Interviewer: This site on a Leptospira metal-sulfur cluster biosynthetic enzyme puts greasy aromatic and proline side chains beside charged groups and exposed backbone. How does an antibody Fv satisfy both kinds of chemistry?

The target sequence is: MDLFNPKERQIYEELKHVIEPKIKMSVIDLGLVYNIKVEKYSAKIEITLPSLASPFGEYLQEEIRNRILLISGIKIVQTQVVWFPRWNFDLMAGENSKNKLGIYY

The starting Fv is: VH: EVQLQESGPSLVKPSQTLSLTCSVTGDSYRGSVWNWIRKFPGNKLEYMGYIFRRKVIYYNPSLKSRISITRDTSKNQYYLQLNSVTTEDTATYYCARIRGSIGLDYWGQGTTLTVSS VL: DVLMTQTPLSLPVSLGDQASISCRSSQSLLDDDEETFLEWYLQKPGQSPKLLIYKVSNRASGVPDRFSGSGSGTDFTLKISRVEAEDLGVYYCFQLNDNTLTFGAGTKLELK

This is the structural model for those sequences.
């Protein structure tokens, strides 16, 4: 993900600690974070989910919001689930994520 | 304001490769998805494919053996290549943006490309 | 592949008429989620297509309230309550379900 703002890079590093509960890997390693945008003291985080049926959307958004609100200089955090483009493990997850799941091609 | 502009040749011979460029200005949204669509004579639209970021790519299965979409973020451009064209590839080609869960909200003007001997 | 069938292909109207355009998908656009990604576009003569409706019933910015979308599952409708001259052109439905992205064949709204 191309990040243009030091605060956005800091958010990216914090999101490495937000774990998707079923897969048990971070939202960053899975490629579920589609956008991070910071303007002044406001942050907007867009994520997707592994499937439309995932029950963890609210949990992940709340976990993201709680972590990012602890960053100095951030006062407002907005989260949104987006569905396009559809998440695909093979295209969007990092190589290290695939090795952790034991997926070899 | 976001603007998209297609450019490339207006005429290509059968069996050659069609190559088009979309130049983008005014987009500050990093979650944008960059698309190619074409309109045939008779007003049929065909969705061709997209690129997201640099490497997340989708191709219409009917074109998958012939299509390539790439992007150069330093130039704010993305590209369409279509190999082995026939007269059935004669169309107006559009580039367009999808933003998040909102549809194709900005389109280029379109460029008409004719495949003829 | 999801096929999108539009009816009618041509819709002659008088100004001030109500108009109704149907779009049917070959597969349900309802997954286990409540979200349905069905859109409507208008292409006026000499112009590029413009987004009218997204997610079945949401009007895009600047779209007059005489346009409304409805439907679910496989059946979707665009209605124009009172046709104006600037509404003439070709209407397309579009679905972006999963990685399958498909336009309908179009409906030409034209004067009688």

Designer: All structures and outcomes here are computed, and real binding may differ. Numbering is sequential along each chain. Binder residues carry VH or VL, and unprefixed residues are the target's. Each variant is built on the incumbent, the best design so far.

Interviewer: VH G31 grazes target Y34 and N35, while VH F52 packs against Y34 and P85. Can VH G31Y with VH F52Y be regarded as beneficial?

Designer: No, it is predicted to be very detrimental. No reliable pose emerges, so crowding by either tyrosine is only a guess.

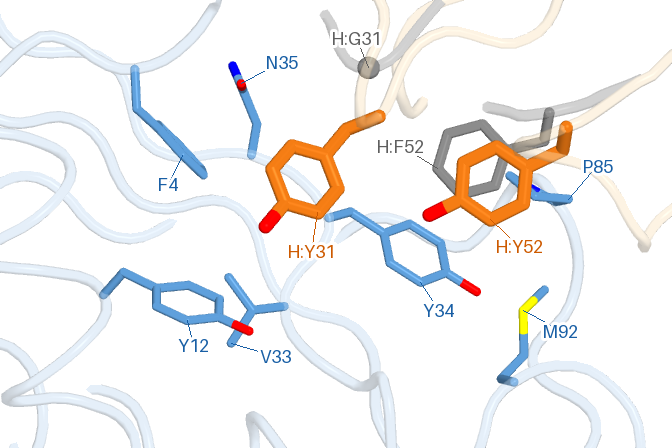
VH G31Y and VH F52Y near target Y34, N35 and P85, with old side chains gray, new ones orange and target residues blue. Each close-up shows one of several predicted models, with close polar atoms joined by dashes; the description keeps to bonds found in a majority of the models.

Interviewer: VH R53 hydrogen-bonds to the backbone of V33 and Y34. Where does VH R53Y with VH G31M stand?

Designer: Far behind the incumbent in predicted binding, again without a trustworthy pose. Added bulk or lost hydrogen bonds could be responsible.

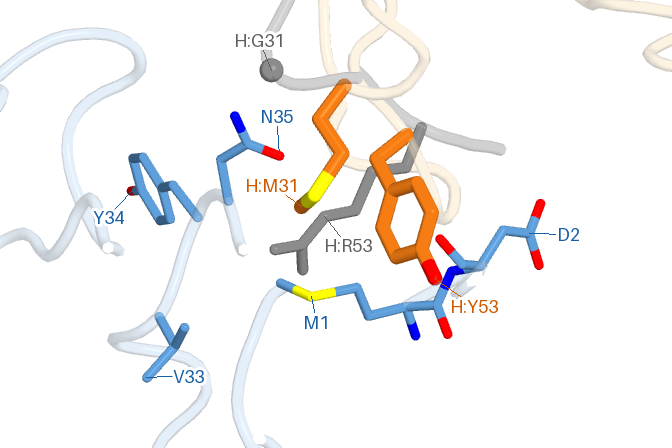
VH G31M and VH R53Y, laid onto the earlier pose, near target V33, Y34 and N35.

Interviewer: VH Y29 packs against N35 and E46 and hydrogen-bonds to E46; VL D32 has no lasting contact. How would VH Y29N with VL D32E change engagement?

Designer: It strengthens predicted engagement, and both replacements carry forward. Neither new residue holds a steady contact, so the contacts leave the gain unexplained.

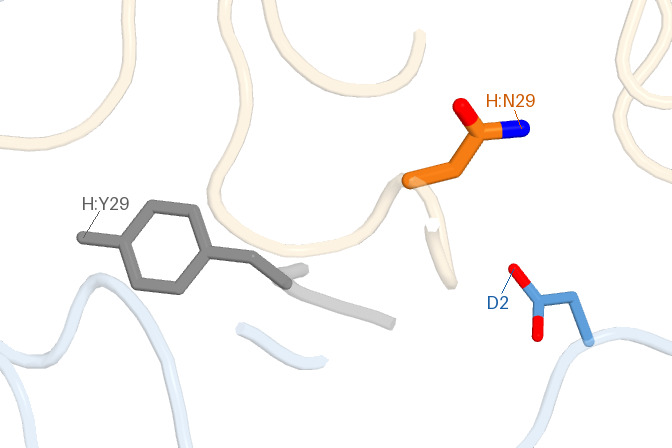
VH Y29N near target D2, with the old binder laid onto the new pose.

Interviewer: Besides its backbone bonds, VH R53 now leans on Y34 and Y105, and VL L96 rests on F84. Does VH R53Q with VL L96Y improve or worsen binding?

Designer: It improves predicted binding and becomes the incumbent. Glutamine keeps the Y34 backbone bond and tyrosine packs on F84, while the pose shifts and VH R30 loses its salt bridge to E8. A compact donor or an aromatic partner for F84 may help, but I cannot separate them.

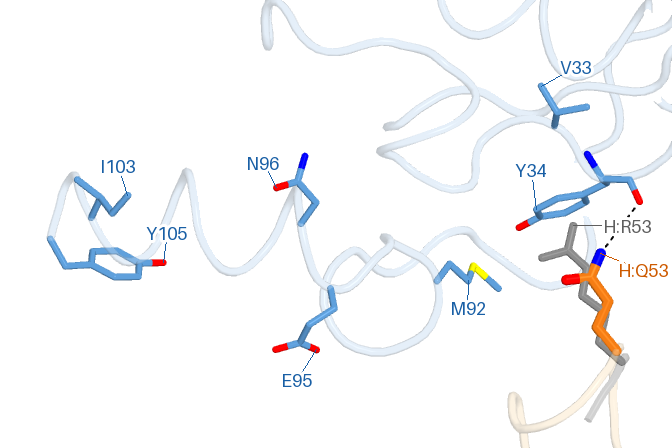
VH R53Q near target V33, Y34 and Y105.

Interviewer: VH G31 brushes Y34, N35 and E46, and VH G100 brushes V82 and F84. Is VH G31E with VH G100D likely to be stickier?

Designer: No, it is expected to be much less sticky. VH E31 hydrogen-bonds to N35, but both new acids sit near E46, which loses its salt bridge to VH R99 in a shifted pose. Repulsion plausibly outweighs the contacts gained.

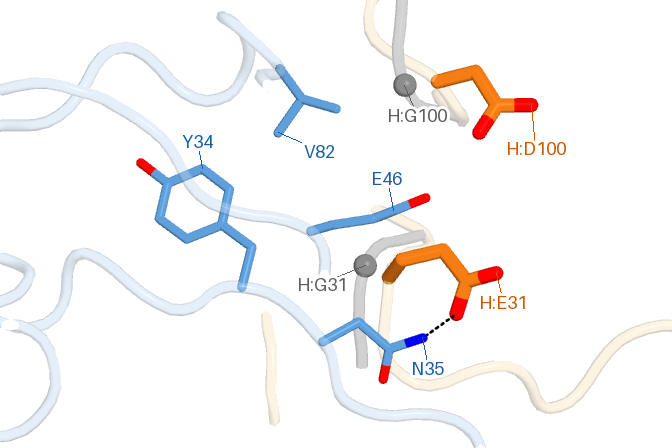
VH G31E and VH G100D near target N35, E46 and V82.

Interviewer: VL F37 packs against W83, and VL D98 forms a salt bridge with R86. True or false: VL F37L with VL D98E makes a weaker binder.

Designer: False; predicted binding barely shifts, and the incumbent stays. Leucine only grazes F84 and glutamate finds no steady partner, suggesting that both original contacts are dispensable.

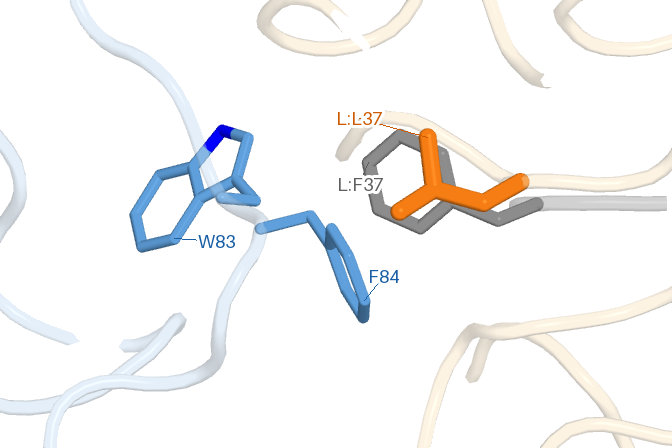
VL F37L near target W83 and F84.

Interviewer: VH R99 pairs with E46. Is VH R99K beneficial alongside VL F37L, at the W83 contact?

Designer: No, it is predicted to be inconsequential and is not kept. The pose moves and leucine again just brushes F84. Lysine preserves the salt bridge, so either positive side chain seems adequate.

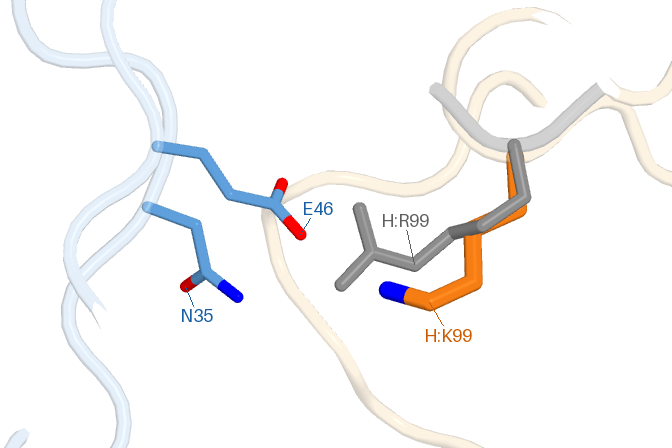
VH R99K near target N35 and E46.

Interviewer: VH F52 now sits against Y34, P85 and M92, while VL E34 has no stable contact. Where does VH F52L with VL E34D stand?

Designer: Far behind in the prediction. Leucine retains Y34 and P85 but loses M92, and the pose shifts. VL D34 still has no partner, so I suspect leucine fills this hydrophobic patch less well than a flat ring.

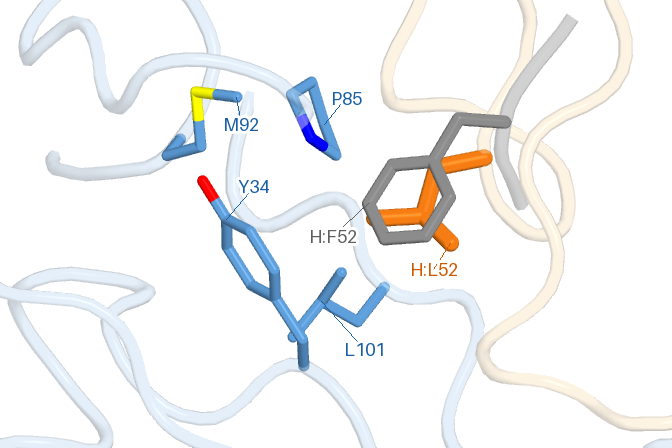
VH F52L near target Y34, P85 and M92.

Interviewer: At that same patch and the W83 contact, how would VH F52Y with VL F37M change engagement?

Designer: It greatly weakens modelled engagement. Both residues keep their partners, so the contacts offer no explanation. Since VL position 37 tolerates leucine, I suspect the tyrosine hydroxyl, which is costly to bury without a hydrogen bond.

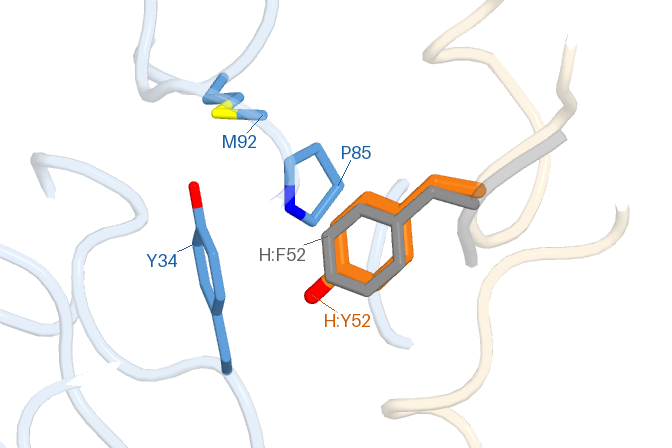
VH F52Y near target Y34, P85 and M92.

Interviewer: VL D98 pairs with R86, which VL N99 only skims. Does VL D98G with VL N99D improve or worsen binding?

Designer: Neither; the prediction looks neutral, so the incumbent stands. Both new residues merely brush R86, again suggesting that this salt bridge adds little.

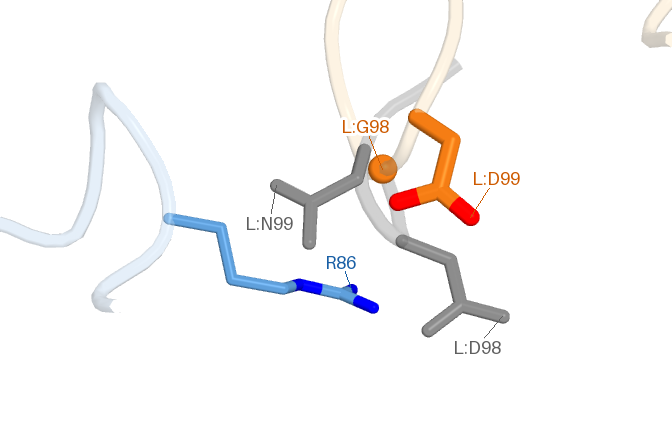
VL D98G and VL N99D near target R86.

Interviewer: VL L101 packs against F84. Is VL L101K likely to be stickier when paired with VH F52Y, at the Y34, P85 and M92 patch?

Designer: No, it is expected to be far less sticky, with no dependable pose. A charge against F84 could be costly, but VH F52Y also appears in other poor variants, so lysine's share is unknown.

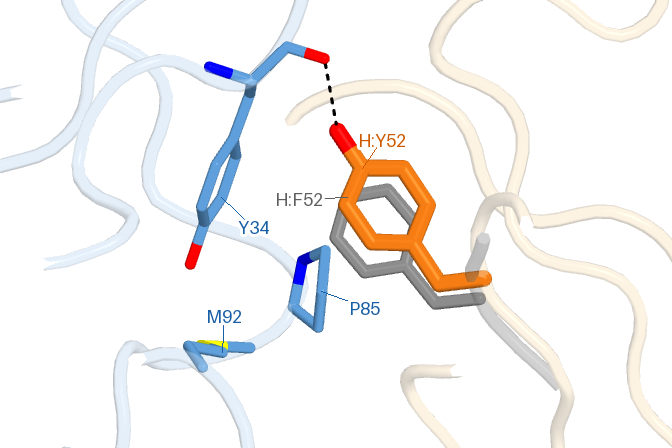
VH F52Y beside target Y34, P85 and M92.

Interviewer: VH N29 lightly touches N35 and K37, and VL E34 has no steady partner. True or false: VH N29L with VL E34G makes a weaker binder.

Designer: False; computed binding hardly moves, and neither is kept here. Neither new residue holds a contact, which may explain the tolerance. VH S28 meets F4, and VH R30 regains E8 and the I36 backbone, without net benefit.

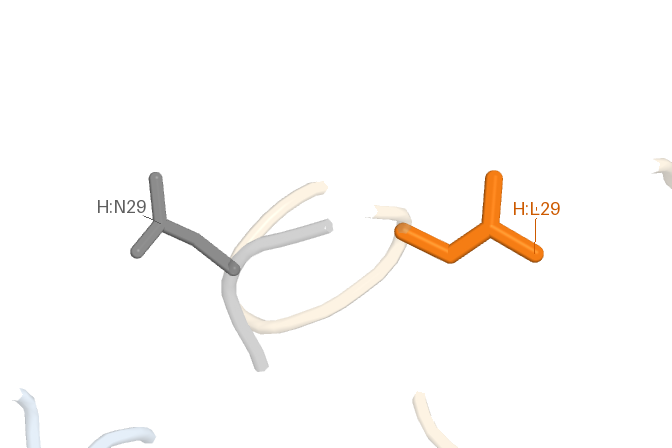
VH N29L, with the old binder laid onto the new pose and no target residue near enough to draw.

Interviewer: VL Y96 lies against F84, and VH F52 against Y34, P85 and M92. Can VH F52W with VL Y96N be regarded as beneficial?

Designer: No, it is predicted to be detrimental. Tryptophan keeps those partners and reaches K100, but VH V56 loses M92. Asparagine still touches F84. An oversized ring or the loss of the VL aromatic could account for it.

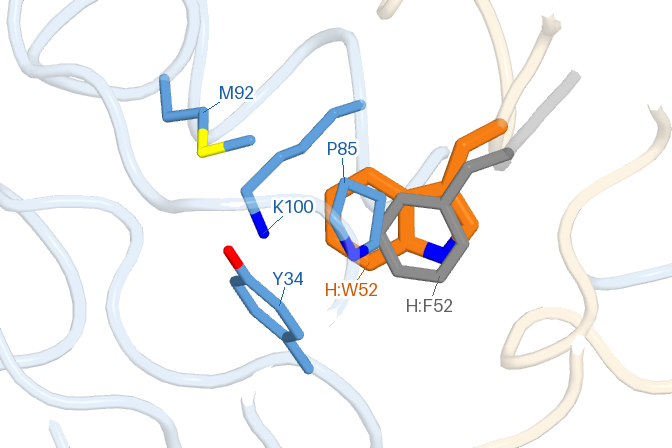
VH F52W near target Y34, P85, M92 and K100.

Interviewer: VH I98 packs against F84, and VH G31 skims Y34, N35 and E46. Where does VH G31R with VH I98Y stand?

Designer: Behind the incumbent in predicted binding. Arginine packs on N35 and tyrosine on F84, but the pose shifts, parting VH Y50 from F84 and VH R99 from E46. The extra bulk may displace these neighbours.

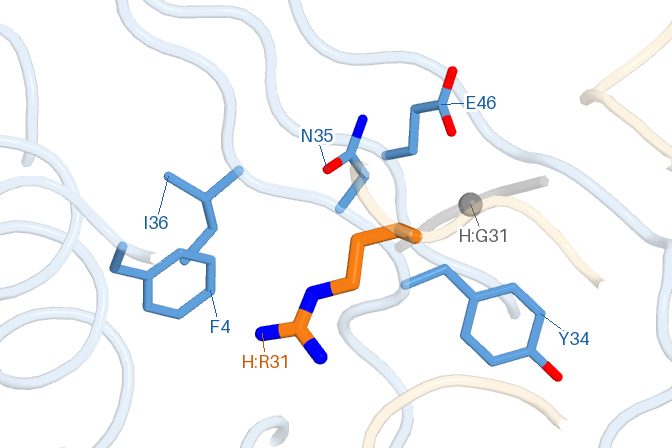
VH G31R near target Y34, N35 and E46.

Interviewer: VH R30 rests on D2 and F4, and VH N29 grazes N35 and K37. How would VH N29L with VH R30K change engagement?

Designer: It strengthens predicted engagement, and both carry forward. Lysine keeps that packing, forms a salt bridge with E8, and hydrogen-bonds to N35 and the backbone of D2 and I36. VH S28 also meets F4. Leucine has no steady contact and appears in an earlier neutral pair, so lysine is the likelier cause, its compact ammonium group perhaps fitting this cluster of oxygens better.

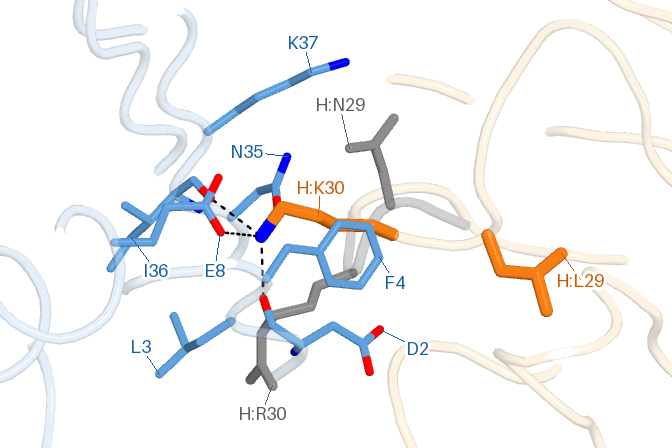
VH R30K and VH N29L near target D2, F4, E8, N35 and I36.

Interviewer: VH K30 holds that network, and VH G31 still brushes Y34, N35 and E46. Does VH K30Q with VH G31A improve or worsen binding?

Designer: It greatly worsens predicted binding. Glutamine keeps the D2 and F4 packing but loses the salt bridge and hydrogen bonds, and VH S28 leaves F4. Alanine presses on N35. The missing charge is a plausible cause, though every variant replacing this glycine also falls behind.

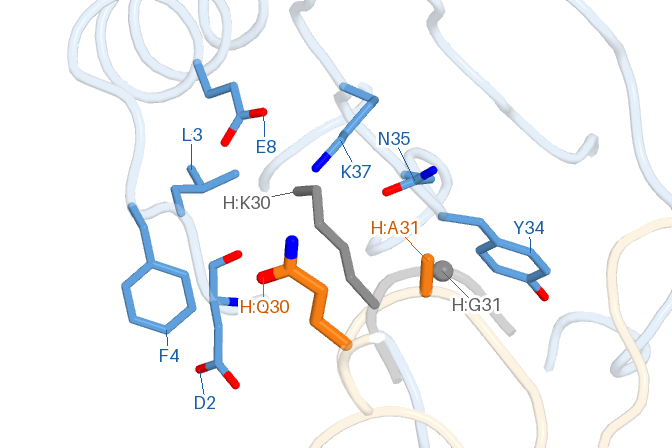
VH K30Q and VH G31A near target D2, F4, E8 and N35.

Interviewer: Which design is best overall?

Designer: The one carrying VH Y29L, VH R30K, VH R53Q, VL D32E and VL L96Y. It is predicted to bind far better than the start, with moderate confidence in the interface.

Its sequence is: VH: EVQLQESGPSLVKPSQTLSLTCSVTGDSLKGSVWNWIRKFPGNKLEYMGYIFQRKVIYYNPSLKSRISITRDTSKNQYYLQLNSVTTEDTATYYCARIRGSIGLDYWGQGTTLTVSS VL: DVLMTQTPLSLPVSLGDQASISCRSSQSLLDEDEETFLEWYLQKPGQSPKLLIYKVSNRASGVPDRFSGSGSGTDFTLKISRVEAEDLGVYYCFQYNDNTLTFGAGTKLELK

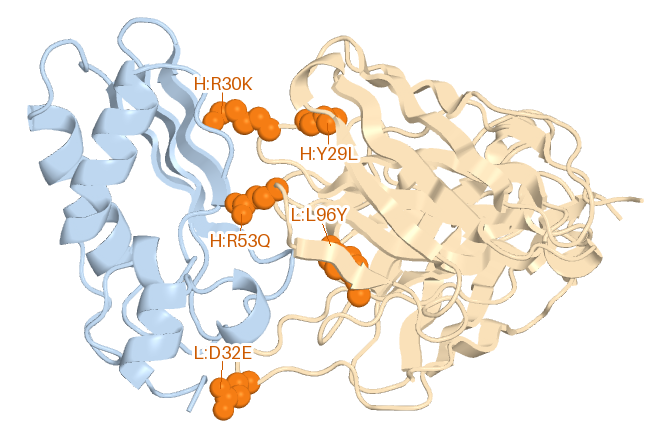
The final complex, with the target pale blue, the binder pale orange and side chains differing from the start as orange spheres.

Interviewer: What does this target want from a binder?

Designer: The predictions favor hydrophobic cover for F84 and P85, supplied by VH V33, VH Y50, VH I98, VL Y96 and VL L101, with phenylalanine at VH 52 against Y34 and P85. Around that, they favor lysine at VH 30 for E8 and nearby backbone oxygens, a donor such as VH Q53 for the Y34 backbone, and a positive charge at VH 99 for E46. VH 29, VL 37 and VL 98 look more forgiving.

They disfavor acids near E46, anything larger than glycine at VH 31, and leucine, tyrosine or tryptophan at VH 52. Because replacements come in pairs, these preferences remain inferences.